# Shaping a minibinder for a siderophore-interacting protein

A tryptophan, with its broad indole ring, sits on a strand of the siderophore-interacting protein from Dermabacter hominis. Around it lies the site addressed by a 66-residue minibinder.

Target: MSNITVSQGDGPMRVQVARSERISSCIQRVTFTGDYLARLRWRGFDQWVRLFLPTSDPMSLDHVPDRITRGTYARLLTVPARRRPSVRSYTLRAWRPEAGELDIDFVLHGDKGIAGPWAAATLEE

Starting binder: MFYKKGDIITNKKGNKWEVLEEMFSLETSKHFMYATVADKDDVLWNLSVHKKTGKVYINGEEVEVQ

Here is the predicted structure of the unmutated complex.
Amino acid sequence: MSNITVSQGDGPMRVQVARSERISSCIQRVTFTGDYLARLRWRGFDQWVRLFLPTSDPMSLDHVPDRITRGTYARLLTVPARRRPSVRSYTLRAWRPEAGELDIDFVLHGDKGIAGPWAAATLEE
Amino acid sequence: MFYKKGDIITNKKGNKWEVLEEMFSLETSKHFMYATVADKDDVLWNLSVHKKTGKVYINGEEVEVQ
Repeated sequence: MSNITVSQGDGPMRVQVARSERISSCIQRVTFTGDYLARLRWRGFDQWVRLFLPTSDPMSLDHVPDRITRGTYARLLTVPARRRPSVRSYTLRAWRPEAGELDIDFVLHGDKGIAGPWAAATLEE
Repeated sequence: MFYKKGDIITNKKGNKWEVLEEMFSLETSKHFMYATVADKDDVLWNLSVHKKTGKVYINGEEVEVQ
């Protein structure tokens, strides 16, 4: 399952991969969809968000708080790494509200980080 | 104008955000400084500051800085 959670601080958005495309030797473009994208606040350029990436634990994304505070973030980090989502910050590449599609570009750095390998492994849905 | 960890951003209405962590690794950082900020309730928001104009955006909305 290619579900992740996107957050702008509150109102988390559980989304699904619609498409994934290698656009260069080091960049994977992933397009996300989902009804929760109605919550997205878009100003049209250079916004960034937190991505919560699932682990092998099927319940990992259930740990994502509704509001990200210093306290709720600290509590998330008390969950063992194998059971909690990984958190990464990414800029938004494109938003197509009429199609309900959000693009994020992932830089692939070999073995560094979790988001790069996750993106490289994604399959078109 | 750049902010660093511990700085307080105050808008003209008196709202305050504490700068926490500057995000240097984002792909678009050559035009913007990015950071996490915390509001009065410790909710974490996204800061962008346009390096040329100094304009400040929190969660994508421009903030009139005091």

That tryptophan is the target's Trp48. Nothing here is measured: every structure and effect comes from computational prediction. Each mutant is built on, and compared with, the current lead, initially the starting binder.

## Asp42 to Leu

Binder Asp42, on strand 4, meets the target's helical Arg70 through packing, a salt bridge and backbone hydrogen bonding. Would the binder bind better or worse with leucine here?

Prediction: Far worse. The mutant has no dependable pose. Leucine cannot pair with arginine's charge, so the salt bridge is probably an anchor.

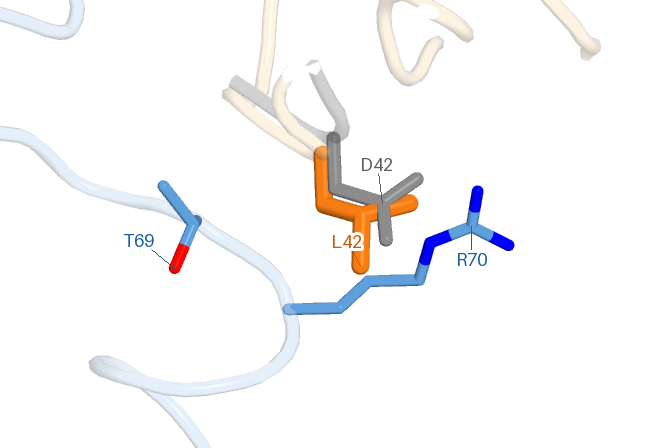
Asp42 to Leu, laid onto the earlier pose, with the old side chain gray, the new one orange and target Thr69 and Arg70 blue. In every panel, a dashed line is a polar contact in that particular model; some don't hold up in repeat predictions, and the text doesn't count them.

## Phe32 to Val, Ala35 to Asn

On binder strand 3, Phe32 rests against target Phe45 and Asp46, while Ala35 grazes target Trp48. Can this mutant out-bind the current lead?

Prediction: No, it falls short. Asn35 hydrogen-bonds to target Arg50, but Val32 finds no lasting contact, and binder Tyr34 lets go of target Asp46. Losing the aromatic ring may outweigh the new bond.

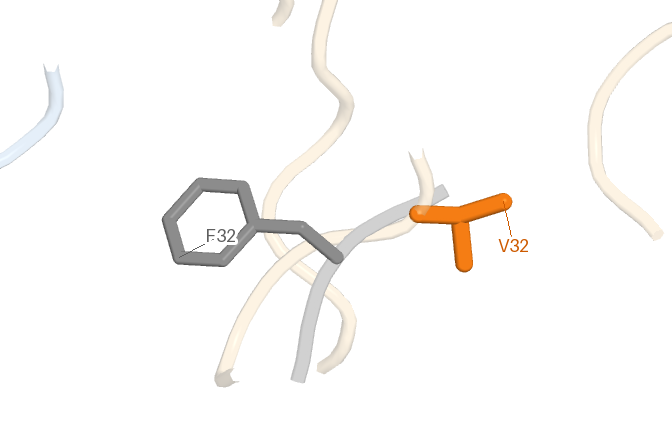
Phe32 to Val, with the old binder laid onto the new pose and no target residue near enough to draw.

## Ala35 to Leu

Binder Ala35 only brushes target Trp48. Does leucine weaken or strengthen the association?

Prediction: It does neither. Leu35 also just skims the tryptophan, so its extra bulk apparently goes unused.

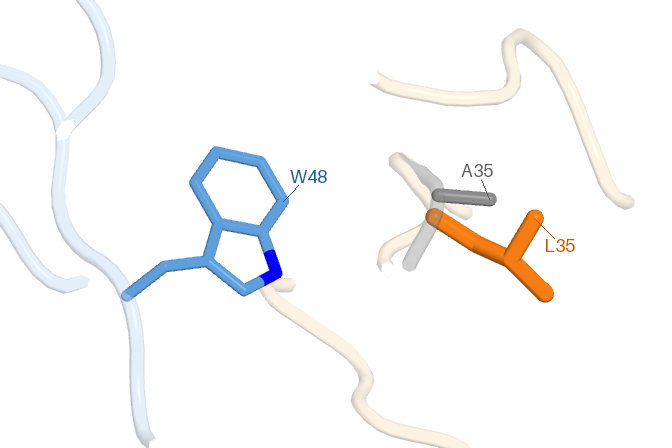
Ala35 to Leu beside target Trp48.

## Thr28 to Tyr, Asn59 to Gly

Both sit in binder loops. Thr28 touches and hydrogen-bonds to target Asp46, and Asn59 bonds to the backbone of target Gln8. Is binding increased, decreased or unchanged?

Prediction: Increased. Both hydrogen bonds go, but Tyr28 lies against target Val107, and binder Phe24 replaces Met23 against target Trp48. Better hydrophobic contact may explain the gain, though the swaps cannot be separated. Both enter the current lead.

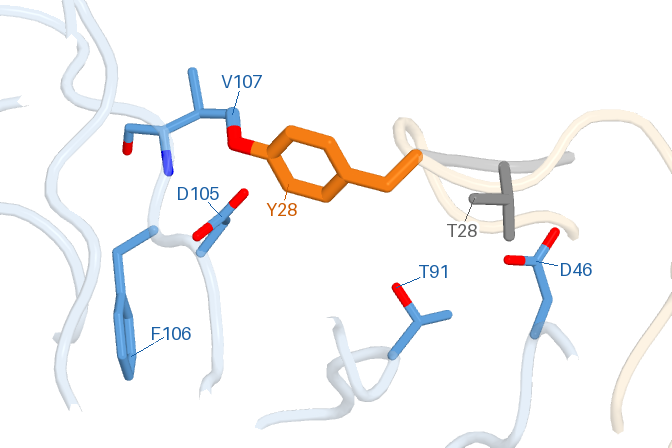
Thr28 to Tyr near target Asp46, Thr91 and Val107.

## Leu47 to Lys, Tyr57 to Arg

Binder Leu47 hydrogen-bonds through its backbone to target Trp48, and Tyr57, on strand 5, leans on target Arg43. Would the binder bind better or worse after these swaps?

Prediction: Much worse. Both new residues hardly reach those partners, and binder Asn46 loses its backbone pairing with target Gln8. Added positive charge may be unwelcome near target Arg43.

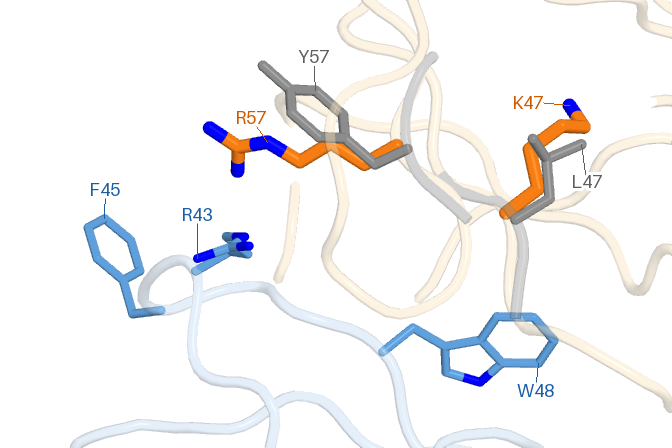
Tyr57 to Arg and Leu47 to Lys, with target Arg43, Phe45 and Trp48.

## Val43 to Glu, Leu44 to Ile

On binder strand 4, Val43 touches target Asp10. Leu44 pairs its backbone with target Ile68 and nestles against Ile68, Thr69, Arg70 and Tyr73. Can this mutant beat the current lead?

Prediction: No, it falls far short. Glu43 forms a salt bridge with target Arg67 but sits close to the like-charged target Asp10, while Ile44 misses target Tyr73. Repulsion and shorter reach could both contribute.

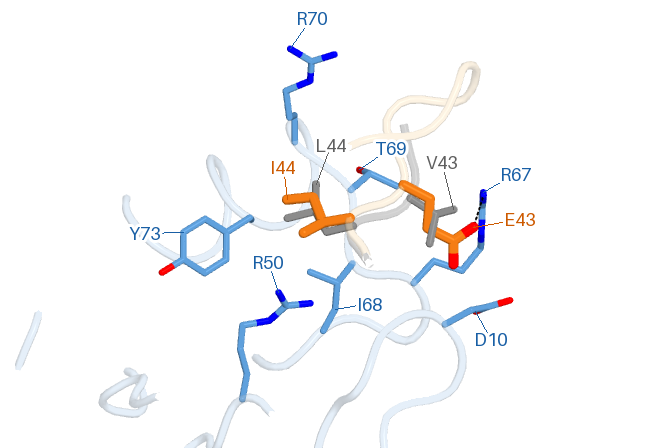
Leu44 to Ile and Val43 to Glu, with target Asp10, Arg67, Ile68 and Tyr73.

## Val43 to Tyr, Tyr57 to Trp

Binder Val43 rests on target Asp10, and binder Tyr57 on target Arg43. Do these larger side chains weaken or strengthen the association?

Prediction: They weaken it. Tyr43 leaves Asp10 for the target's Arg67 and Thr69, hydrogen-bonding to the arginine, and Trp57 stays against target Arg43. These contacts do not clearly explain the loss.

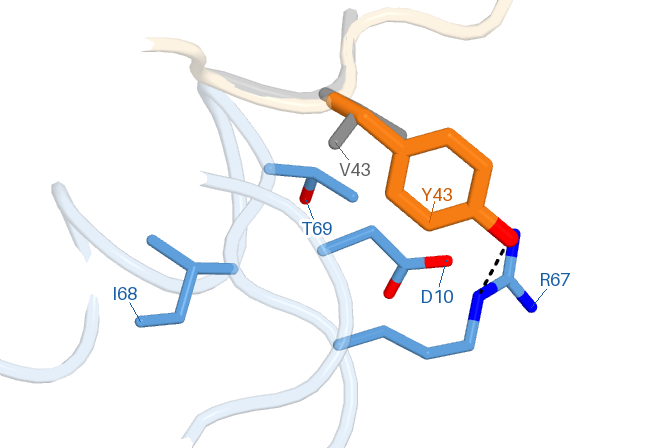
Val43 to Tyr among target Asp10, Arg67 and Thr69.

## Ala38 to Ile, Tyr57 to Phe

Ala38, on binder strand 3, lightly touches target Arg70, while binder Tyr57 contacts target Arg43. Does binding rise, fall or hold steady?

Prediction: It falls. Phe57 keeps its contact. Ile38 presses on target Arg70, which loses its salt bridges to binder Glu18 and Asp42, perhaps because isoleucine crowds it away.

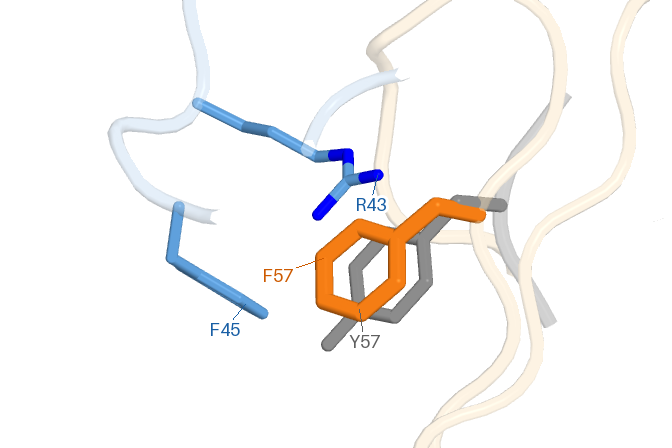
Tyr57 to Phe beside target Arg43 and Phe45.

## Ala35 to Ile, Leu44 to Ile

Binder Ala35 skims target Trp48, and binder Leu44 touches target Ile68, Thr69, Arg70 and Tyr73. Would the binder bind better or worse with isoleucine at both positions?

Prediction: Worse. Ile35 adds no direct contact. Ile44 keeps the backbone pairing but no longer packs against target Ile68 or Tyr73. Both Ile44 mutants miss that tyrosine, suggesting that branching near the backbone fits poorly.

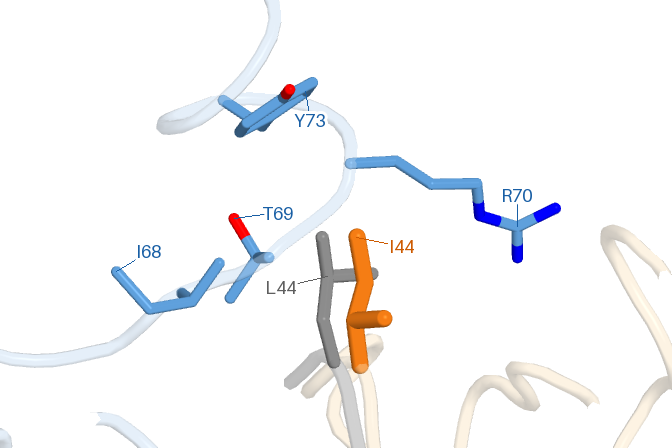
Leu44 to Ile with target Ile68, Thr69, Arg70 and Tyr73.

## Leu26 to Met, Leu47 to Ile

Leu26, in a binder loop, covers target Trp48, Ser89 and Thr91. Binder Leu47 makes its backbone bond to target Trp48. Can this mutant outdo the current lead?

Prediction: No, it trails. Met26 keeps the same partners, while Ile47 loses the hydrogen bond. The strand may sit differently, but the cause is uncertain.

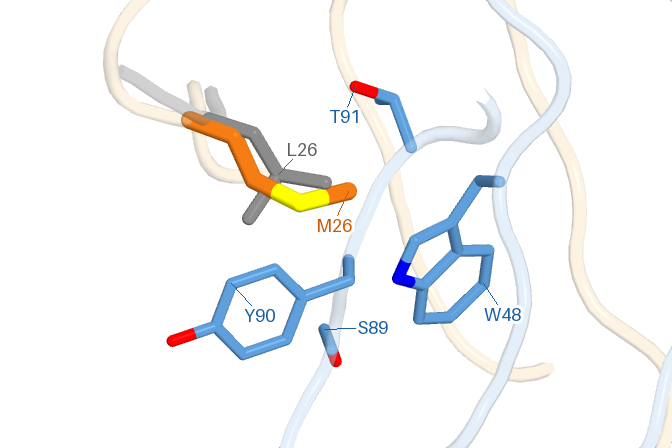
Leu26 to Met near target Trp48, Ser89 and Thr91.

## Leu44 to Met, Glu61 to Arg

Binder Leu44 lies along target Ile68, Thr69, Arg70 and Tyr73, and Glu61, in a binder loop, grazes target Arg41. Do these swaps weaken or strengthen the association?

Prediction: They strengthen it. Met44 keeps all of leucine's partners, and binder Asp42 gains a hydrogen bond to the backbone of target Arg70. Arg61 settles against target Arg41 despite their like charges. Methionine's flexible reach may help, but neither swap is tested alone. Both join the current lead.

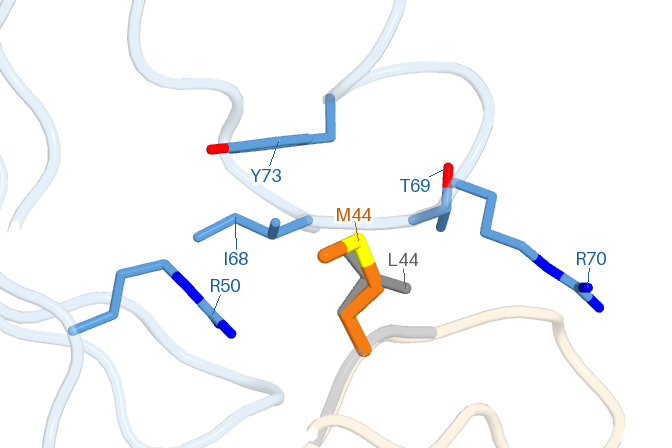
Leu44 to Met with target Ile68, Thr69, Arg70 and Tyr73.

## Ala35 to Ile, Leu47 to Phe

Both binder residues lie by target Trp48, Ala35 brushing it and Leu47 bonding through its backbone. Is binding increased, decreased or unchanged?

Prediction: Decreased. Both relationships survive, but binder Phe24 leaves target Trp48 and binder Phe32 leaves target Arg43. The added bulk may disturb neighbouring packing.

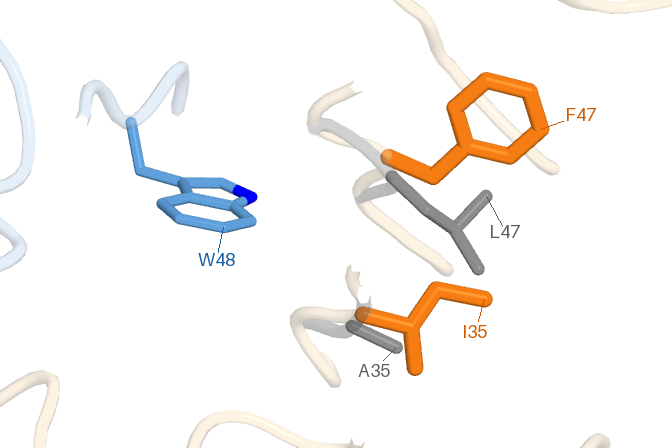
Leu47 to Phe and Ala35 to Ile beside target Trp48.

## Ala38 to Gln, Tyr57 to Leu

Binder Ala38 sits at the edge of target Arg70, and binder Tyr57 lies against target Arg43. Would this mutant bind better or worse?

Prediction: Far worse. Leu57 still touches target Arg43. Gln38 meets target Arg70, which loses binder Glu18 and Leu20. Crowding is again plausible, though the missing aromatic ring could also matter.

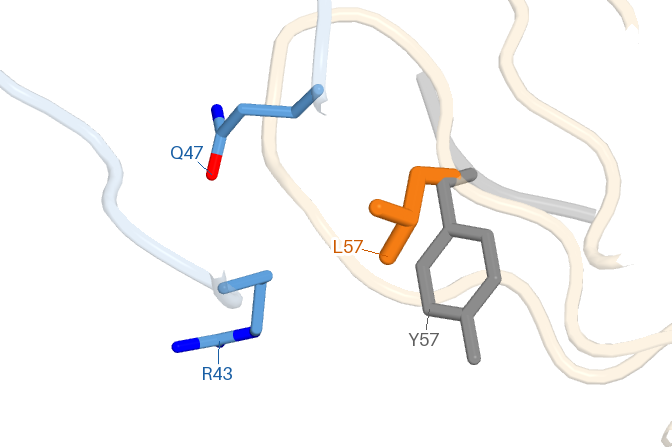
Tyr57 to Leu near target Arg43 and Gln47.

## Ser48 to Asp

Ser48, on binder strand 4, makes only glancing contact with target Arg43 and Trp48. Can the mutant with aspartate here out-bind the current lead?

Prediction: Yes, it can. Asp48 forms a salt bridge with target Arg43 and hydrogen-bonds to the backbone of target Trp48. A short acid apparently satisfies both, more than offsetting the loss of binder Leu47's backbone bond. The swap enters the current lead.

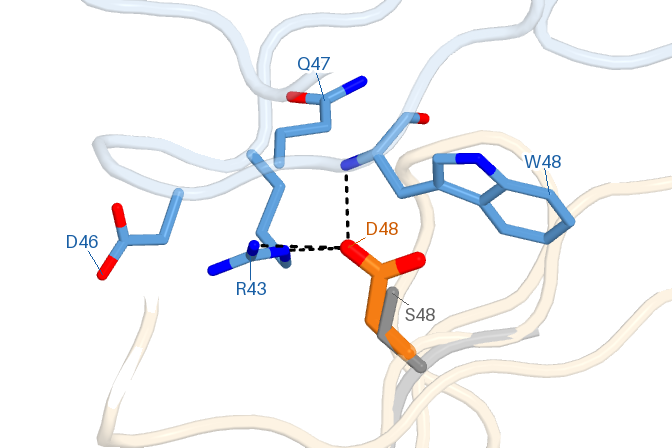
Ser48 to Asp with target Arg43, Asp46, Gln47 and Trp48.

## Leu20 to Glu, Ala38 to Gly

Leu20, in a binder loop, rests against target Arg70, which binder Ala38 just brushes. Do these swaps weaken or strengthen the association?

Prediction: They weaken it greatly. Glu20 forms a salt bridge with target Arg70, but binder Glu18 loses its own. The pose shifts, and binder Phe24 and Leu26 leave target Trp48. The acids may compete, or glycine may loosen the strand.

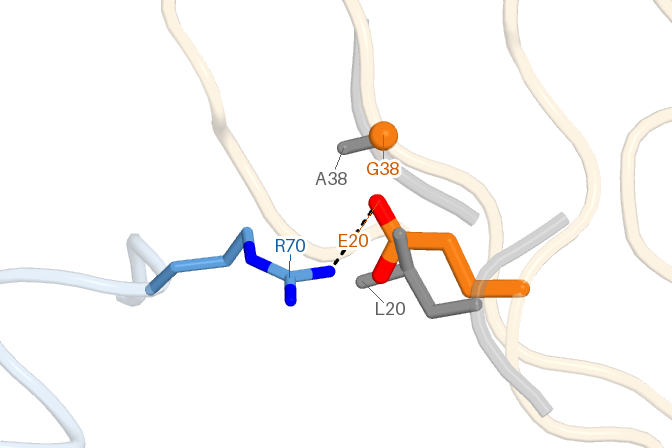
Leu20 to Glu and Ala38 to Gly beside target Arg70.

## Gly60 to Arg

Gly60, in a binder loop, skims target Gln8, Arg41, Trp42, Arg43 and Gln47. Does arginine increase binding, decrease it or leave it unchanged?

Prediction: It decreases it sharply. Arg60 touches target Arg41 and bonds to the backbone of target Asp10, but binder Gly59 loses its backbone bond to Arg41. This tight, positive corner probably has little room for arginine.

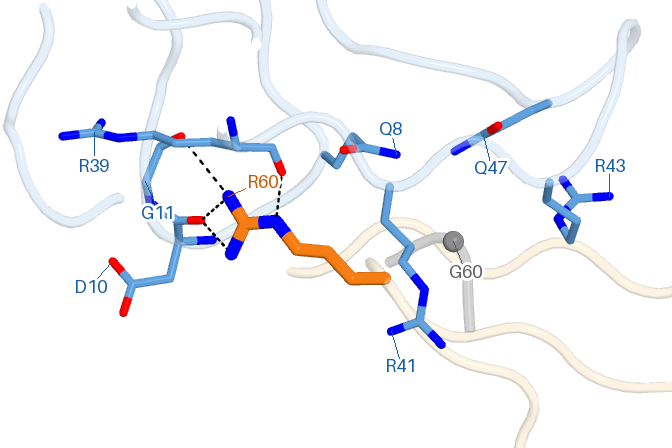
Gly60 to Arg among target Gln8, Asp10, Arg41 and Arg43.

## What this target wants

The best design carries Tyr28, Met44, Asp48, Gly59 and Arg61. It is predicted to bind far better than the starting binder, with a confidently modelled interface.

Final binder: MFYKKGDIITNKKGNKWEVLEEMFSLEYSKHFMYATVADKDDVMWNLDVHKKTGKVYIGGREVEVQ

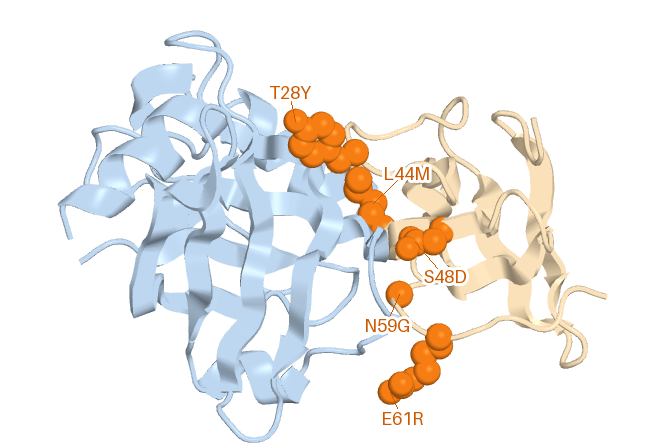
The final complex, with the target pale blue, the binder pale orange and the changed side chains as orange spheres.

The predictions favor acids facing the target's arginines: binder Asp42 and Glu18 at Arg70, and binder Asp48 at Arg43. Binder strand 4 carries the backbone pairing, with Met44 meeting target Ile68 and Asn46 meeting target Gln8. Position 44 appears to need a hydrophobic side chain that reaches target Tyr73. Binder Phe24, Leu26 and Tyr34 cover target Trp48, while Tyr28 covers target Val107.

The predictions also favor keeping binder Phe32, Ala38, Val43, Leu47 and Tyr57, although their replacements appear only in paired swaps. They argue against leucine at binder position 42, isoleucine at 44, arginine at 60, and any new contact with target Arg70 that displaces its existing salt bridges.